Designing a minibinder against a Dabb family protein

The target is a Dabb family protein from Gammaproteobacteria. Its site spans helices, loops and strands, mixing hydrophobic side chains with lysines and aspartates.

Target sequence: MIRHILLIQFIDDATPQQLEMVKAAFLAIPNKIEGVLDVEWGENNSPEGKNENYTHCVMMTFSDESGRQSYLPHPEHDALKKVFKPILKDIIVFDYAV

Starting binder, 94 residues: SEEEMLRRALEEARVVVRAFLEELRAQGILAQSEVLEEDFEEILALIEEGLAALRAGDLERSRDLYTAARTNYLVSAGSPGQAALDAYHRHHHQ

Folding the sequences together gives this model.
């Protein structure tokens, strides 16, 4: 299995409705893309203040390398980008195998 | 200098983005997505605008454009694109 972790900074002007749309799009992915086993969405709640303006985390689990590769051109990934990119300010991507 | 480091980062990003786009084209992956080639064209335009801002002496705008280009690339190219960027850095910085 492969963990694909996104630490996300959204633009200051992102609305609650835009955030909910992005959350819903991410959480729908396991039902729409065969190689994606699960998606988690969370807001930073650490009191340590070490999140460097990244307020949200998405953790996506791919079944294997084939699942990770097929995600890239997938129509549902394209649909996600349409709602995600307009409110995205910065991102850190971290992947590891389990 | 910071100006020279930013110029190198933008030029390096241009090389990586172009190379990965051609890899996706050669593998037939671009044909599977209606938007992916357009995404990469947008990323390359951001890089060129960043280089132009740097030539005009606008360092802050150039940094912002570099960040936008890198962020857009990571979202559009996914983990395979991250791997291509990391492989380039290992080859040219070790």
């Amino acid at each position: 299995m492969i963990r694909h972790i996104l630490l996300i900074q959204f633009i200051d002007d992102a609305t609650p409705q835009q955030l909910e749309m992005v959350k819903a799009a991410f959480l729908a992915i396991p039902n729409k893309i065969e190689g994606v086993l699960d998606v988690e969405w969370g807001e930073n709640n650490s009191p340590e203040g070490k999140n460097e303006n990244y307020t949200h985390c998405v953790m996506m689990t791919f079944s294997d390398e084939s699942g990770r590769q097929s995600y890239l051109p997938h129509p549902e990934h394209d649909a996600l980008k349409k709602v995600f990119k307009p409110i995205l300010k910065d991102i850190i991507v971290f992947d590891y195998a389990v | 200098s910071e100006e020279e480091m930013l110029r190198r980062a933008l030029e390096e990003a241009r090389v990586v983005v172009r190379a990965f786009l051609e890899e996706l084209r050669a593998q037939g992956i671009l044909a599977q997505s209606e938007v992916l080639e357009e995404d990469f064209e947008e990323i390359l335009a951001l890089i060129e605008e960043g280089l132009a801002a740097l030539r005009a002496g606008d360092l802050e705008r150039s940094r912002d454009l570099y960040t936008a280009a890198r962020t857009n690339y990571l979202v559009s190219a996914g983990s395979p694109g991250q791997a291509a960027l990391d492989a380039y850095h290992r080859h040219h910085h070790q």

Structures and outcomes here are computed rather than measured, so every verdict on binding is a prediction from a modeled interface. Each variant is built on the template, the best design so far, and compared with it. Target residues are labelled as such; all others are the binder's.

Initially, the loop after the binder's first helix rests on target Pro73. In helix 2, Asp39 forms salt bridges with target Lys81 and Lys85. Helix 3 lies against target Phe84, Leu88 and Ile91, and helix 4 reaches target Asp95.

1. Q: What do E34T, T71R and Q82M do? A: Predicted binding is weaker. In helix 3, Thr71 hydrogen-bonds to target Asp90. Arginine could pair with that acid, but instead lies against target Leu88 and Lys89, and the bond is lost. The replacements at 34 and 82 also remove faint contacts, so the cost may be shared.

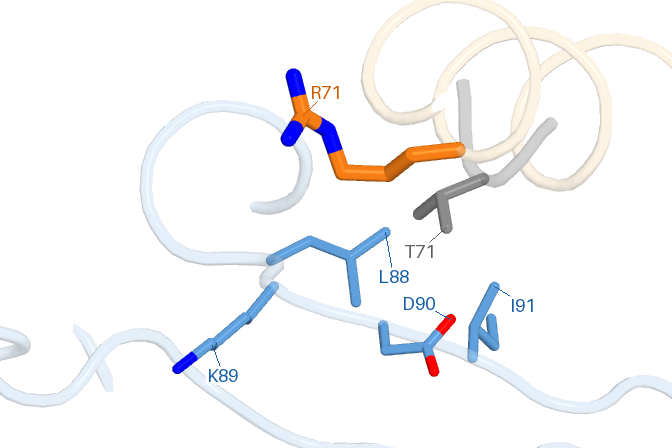
T71R beside target Leu88, Lys89 and Asp90, with the old side chain gray, the new one orange and target residues blue. In every panel, a dashed line is a polar contact in that particular model; the discussion ignores those that don't recur across predictions.

2. Q: How do I29Y, S33D and A77F fare? A: The variant ranks lower. Loop residue Ser33 hydrogen-bonds to target Asp78, whereas Asp33 puts a negative charge beside it, probably causing repulsion. Tyr29 trades isoleucine's contact with target Pro73 for target Leu72, which Phe77 also meets.

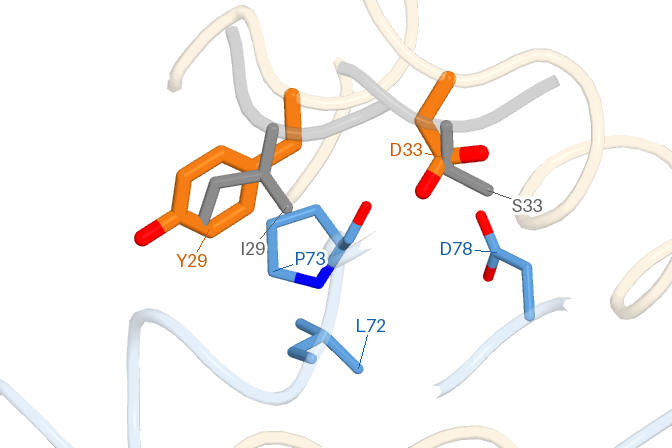
S33D and I29Y near target Leu72, Pro73 and Asp78.

3. Q: What follows from L21F, T71S and Y73F? A: The set is predicted to be helpful and becomes the template. Ser71 sheds threonine's methyl group while still touching target Leu88 and bonding to target Asp90. Elsewhere, Glu42 gains a salt bridge to target Lys85 and Thr67 meets target Asp90, though some other contacts lapse. Serine may let helix 3 settle differently, but Phe21 and Phe73 could contribute indirectly, despite making no lasting contact with the target.

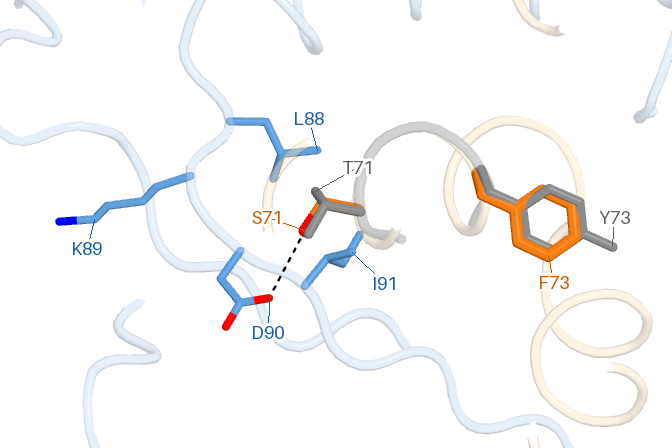
T71S and Y73F with target Leu88, Asp90 and Ile91.

4. Q: How does the template respond to Q32Y, R70K and S76E? A: Predicted binding is much weaker. In helix 3, Arg70 pairs with target Asp90 and hydrogen-bonds to the backbone of target Ile91. Lysine keeps the charge but loses both links, perhaps for want of arginine's reach and branched tip. Tyr32 only grazes target Pro73, where glutamine sat closely. Glu76 gains salt bridges to target Lys81 and Lys85, but Glu42 loses its own, so new charge pairs need not bring a net gain.

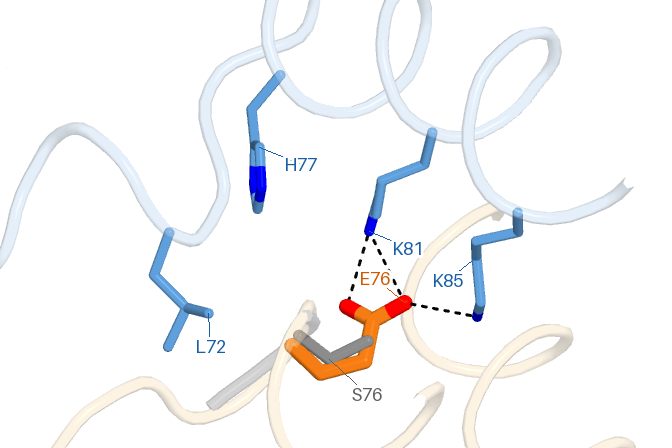
S76E among target His77, Lys81 and Lys85.

5. Q: What is the effect of S71G, L74Y and S79E? A: The predicted effect is strongly negative. Glycine has no hydroxyl to bond with target Asp90, and it generally destabilizes helices. Tyr74 extends leucine's contact with target Ile91 to target Val93, and Glu79 adds one with target Arg68. Meanwhile Arg70 loses its backbone bond, suggesting that extra surface does not make up for these polar links.

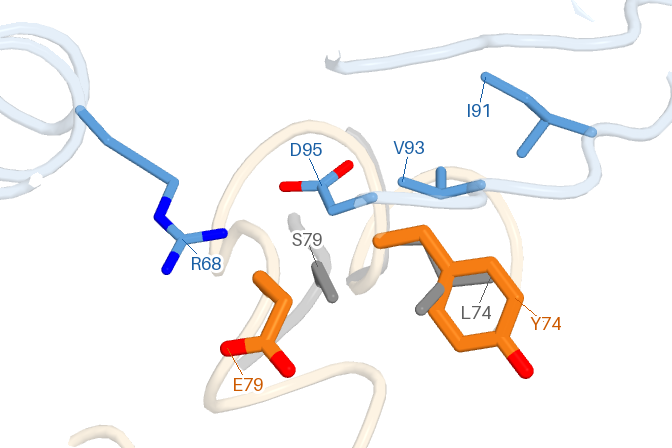
S79E and L74Y with target Arg68, Ile91, Val93 and Asp95.

6. Q: Where do V35N, L36Y and S79R place the design? A: It ranks far lower, and its position on the target is uncertain. In the template's helix 2, Val35 touches target Asp78 and Leu36 covers target Leu72 and Pro73; Ser79 sits against target Asp95. Added polarity at 35 or bulk at 36 and 79 may spoil the fit.

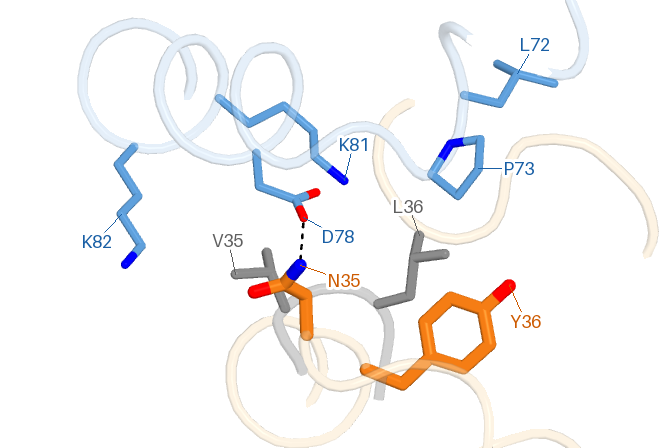
V35N and L36Y near target Leu72, Pro73 and Asp78.

7. Q: What happens with S71N, L74P and V75N? A: They are predicted to be very harmful, and no reliable bound arrangement emerges. Leu74 and Val75 normally supply hydrophobic contact with target Ile91 and Phe84, respectively. Proline tends to break helices and asparagine is polar, so this face of helix 3 plausibly loses both shape and character.

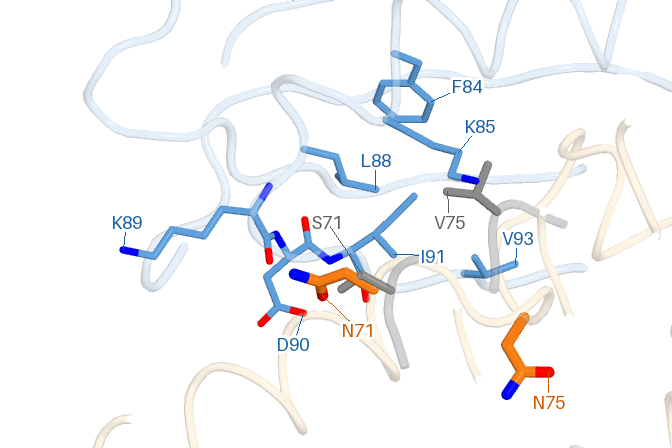
V75N and S71N laid onto the template's pose, beside target Phe84, Leu88 and Asp90.

8. Q: How do I47V, N72I and S76D compare? A: Predicted binding is stronger, and all three enter the template. Ser76 only brushes target Lys81, while Asp76 forms a salt bridge with it. Ile72, like asparagine, lies against target Lys85 and may better suit that lysine's hydrocarbon stem. Val47 stays off the interface, and Ser71 gains a bond to the backbone of target Lys89. Glu76 also formed salt bridges in variant 4, but its different companions prevent a clean comparison of the acids.

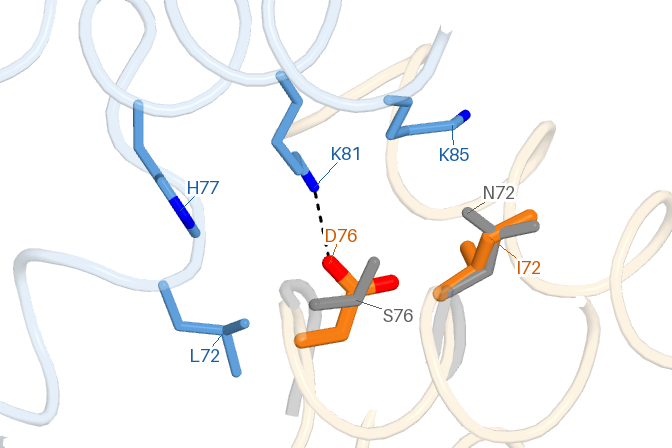
S76D and N72I beside target Lys81 and Lys85.

9. Q: What comes of I29Q, D76Y and Q82I? A: The variant ranks much lower and cannot be placed with confidence. Tyr76 removes the charge that pairs with target Lys81 and adds a bulky ring, a plausible cause. The template's contacts from Ile29 to target Pro73 and from Gln82 to target Val93 may suffer too.

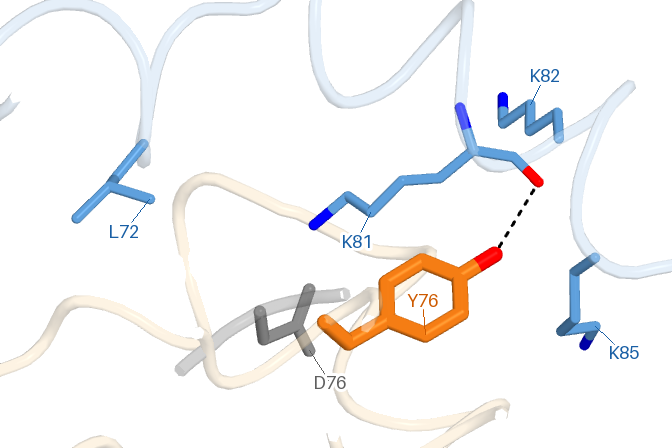
D76Y with target Lys81, Lys82 and Lys85.

10. Q: What do L24V, L36F and S71R bring? A: Predicted binding is far weaker, with no dependable model of the complex. Both leucines rest on target Leu72, so shortening one and enlarging the other may upset their fit. Arg71 also removes the hydroxyl that bonds to target Asp90.

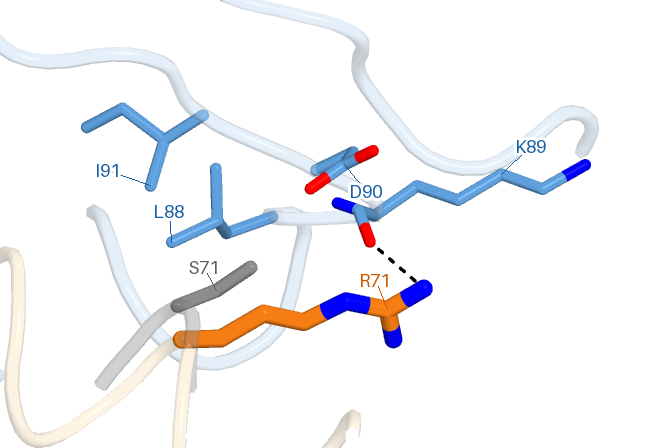
S71R near target Leu88, Lys89 and Asp90.

11. Q: How do I72N, F73Y and D76S perform? A: Restoring these starting residues has a negative predicted effect. Ser76 hydrogen-bonds to target Lys85 in place of aspartate's salt bridge to target Lys81, and Glu42 loses its bridge too. Asn72 still touches target Lys85, while Tyr73 makes no lasting contact. This is consistent with useful charge pairing at the lysines, without isolating it.

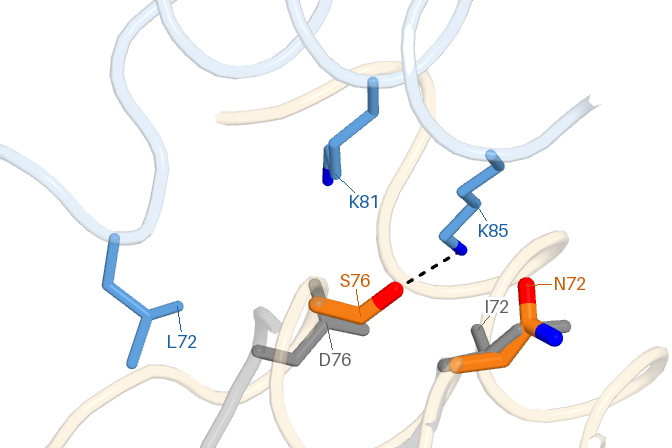
D76S and I72N with target Leu72, Lys81 and Lys85.

12. Q: What about S33L, S71W and L74I? A: The combination is predicted to be very harmful, and its docking is unresolved. Leucine cannot reproduce Ser33's side-chain bond to target Asp78, and tryptophan replaces another small hydrogen-bonding residue. Isoleucine branches nearer the backbone than Leu74 and may meet target Ile91 differently.

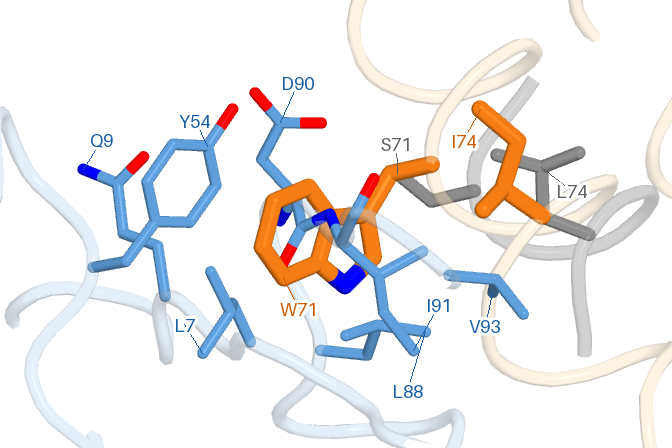
S71W and L74I laid onto the template's pose, near target Leu88, Asp90, Ile91 and Val93.

13. Q: What results from D39I, S71H and L74K? A: The design ranks far lower, with no trustworthy placement. Ile39 removes the acid that pairs with target Lys81 and Lys85, and Lys74 brings charge to a hydrophobic contact with target Ile91. His71 may also disrupt serine's hydrogen bonds. Any of these could matter.

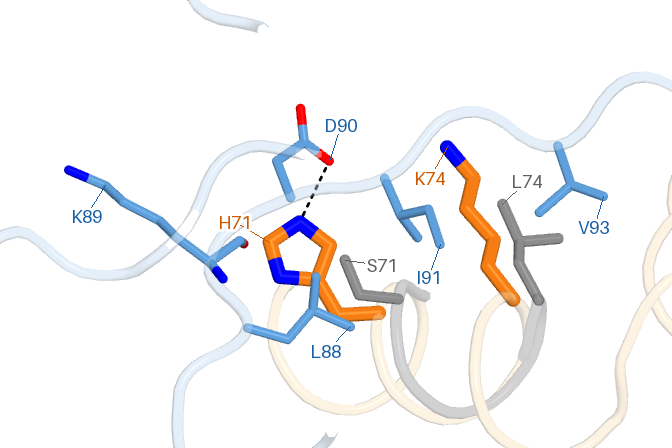
S71H and L74K beside target Asp90, Ile91 and Val93.

14. Q: How do F20W, S71W and I72D turn out? A: Predicted binding is weaker. In helix 1, Trp20 meets target Leu72 more fully than phenylalanine, and in helix 3 Asp72 pairs with target Lys85. Trp71 spreads across target Lys85, Leu88 and Asp90 but loses serine's hydrogen bonds, while Val75 leaves target Phe84. Those losses seem to outweigh the gains. Since Trp71 can be placed here, it alone does not explain the unresolved docking of variant 12.

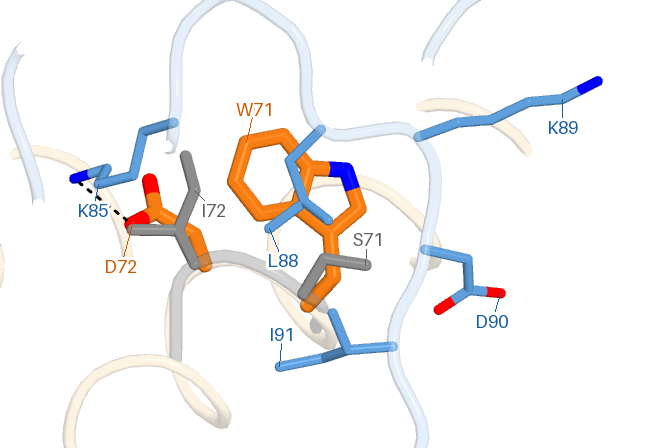
S71W and I72D with target Lys85, Leu88 and Asp90.

15. Q: What changes with E22A, S33N and Q82L? A: The variant ranks lower. Asn33 keeps the bond to target Asp78 and swaps packing against target Pro73 for a bond to its backbone. Leu82 still touches target Val93 but lacks glutamine's hydrogen bond, and position 22 stays off the interface. These contacts offer no clear explanation.

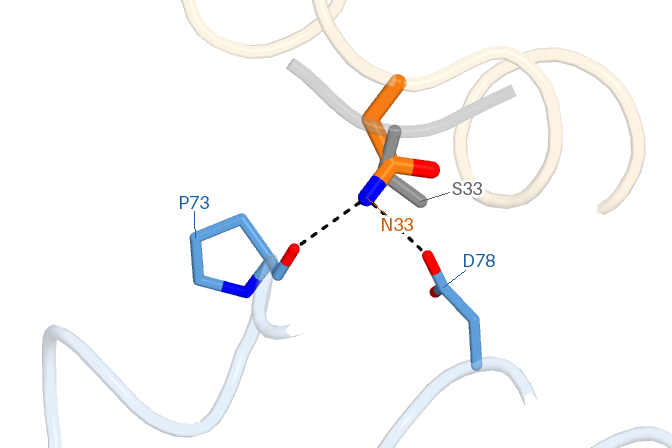
S33N beside target Pro73 and Asp78.

16. Q: Where do V35R, D76W and Q82I lead? A: The predicted effect is strongly negative, and the bound geometry is uncertain. As in variant 9, a large ring replaces the acid paired with target Lys81. Both variants also carry Q82I, so position 76 cannot take sole blame. Arg35 additionally puts a long cation where valine touched target Asp78.

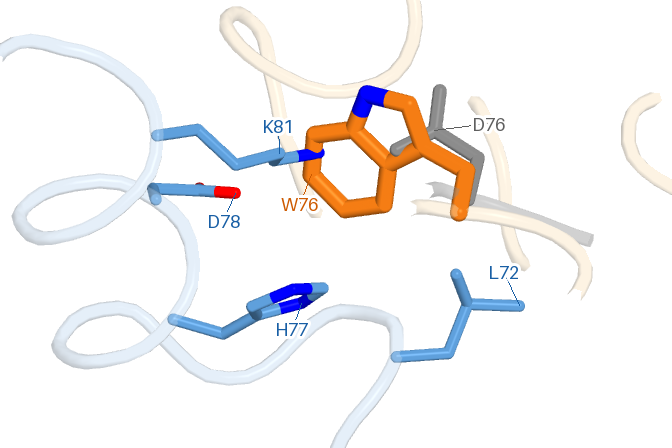
D76W laid onto the template's pose, with target His77, Asp78 and Lys81.

17. Q: How does the design fare with Q27S, P80E and A84M? A: It ranks higher and becomes the template. Position 27 in helix 1 and positions 80 and 84 in helix 4 make no persistent target contact before or after. Ser79 gains a hydrogen bond to target Asp95, while Gln82 lets go of target Val93. The contacts do not explain the gain, which may be indirect.

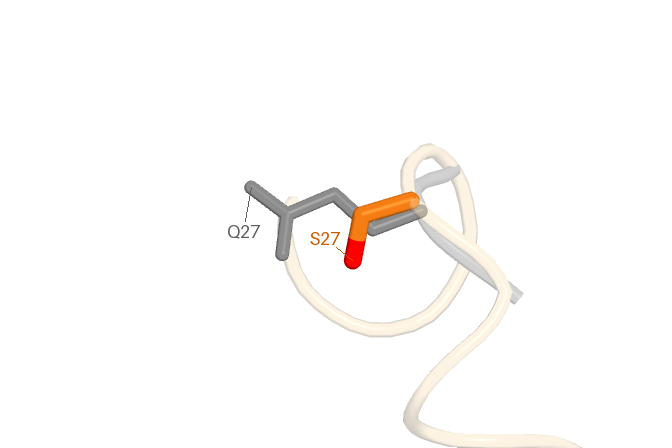
Q27S, with no target residue near enough to draw.

Variant 17 is the best design overall and ranks far higher than the start. It carries L21F, T71S and Y73F; I47V, N72I and S76D; and Q27S, P80E and A84M.

Final sequence: SEEEMLRRALEEARVVVRAFFEELRASGILAQSEVLEEDFEEILALVEEGLAALRAGDLERSRDLYTAARSIFLVDAGSEGQAMLDAYHRHHHQ

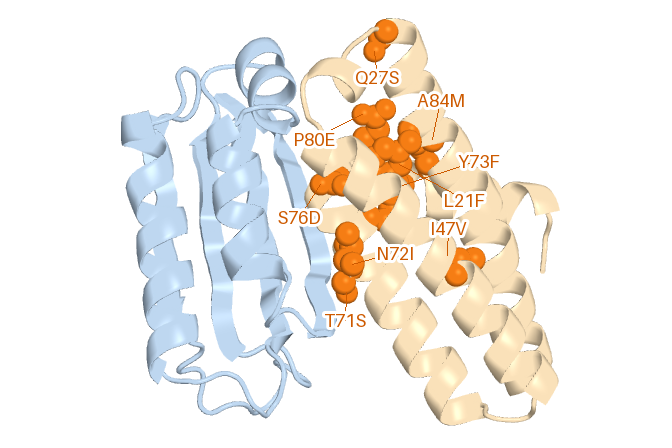
The final complex, with the target pale blue, the binder pale orange and side chains that differ from the start as orange spheres.

The predictions favor an interface centered on helix 3, although grouped replacements leave each individual preference an inference. Arg70 and a small, hydrogen-bonding Ser71 engage target Asp90 and the neighboring backbone. Hydrophobic Ile72, Leu74 and Val75 meet target Lys85, Ile91 and Phe84, respectively. Acids at 39, 42 and 76, with aspartate at 76, complement target Lys81 and Lys85. Aliphatic Leu24, Ile29 and Leu36 cover target Leu72 and Pro73, while serines at 33 and 79 bond to target Asp78 and Asp95.

The predictions disfavor variants with glycine or bulky residues at 71, aromatic rings at 36 or 76, proline or lysine at 74, or an acid at 33. Overall, they favor preserving compact polar links and matched charges over adding larger side chains for extra contact.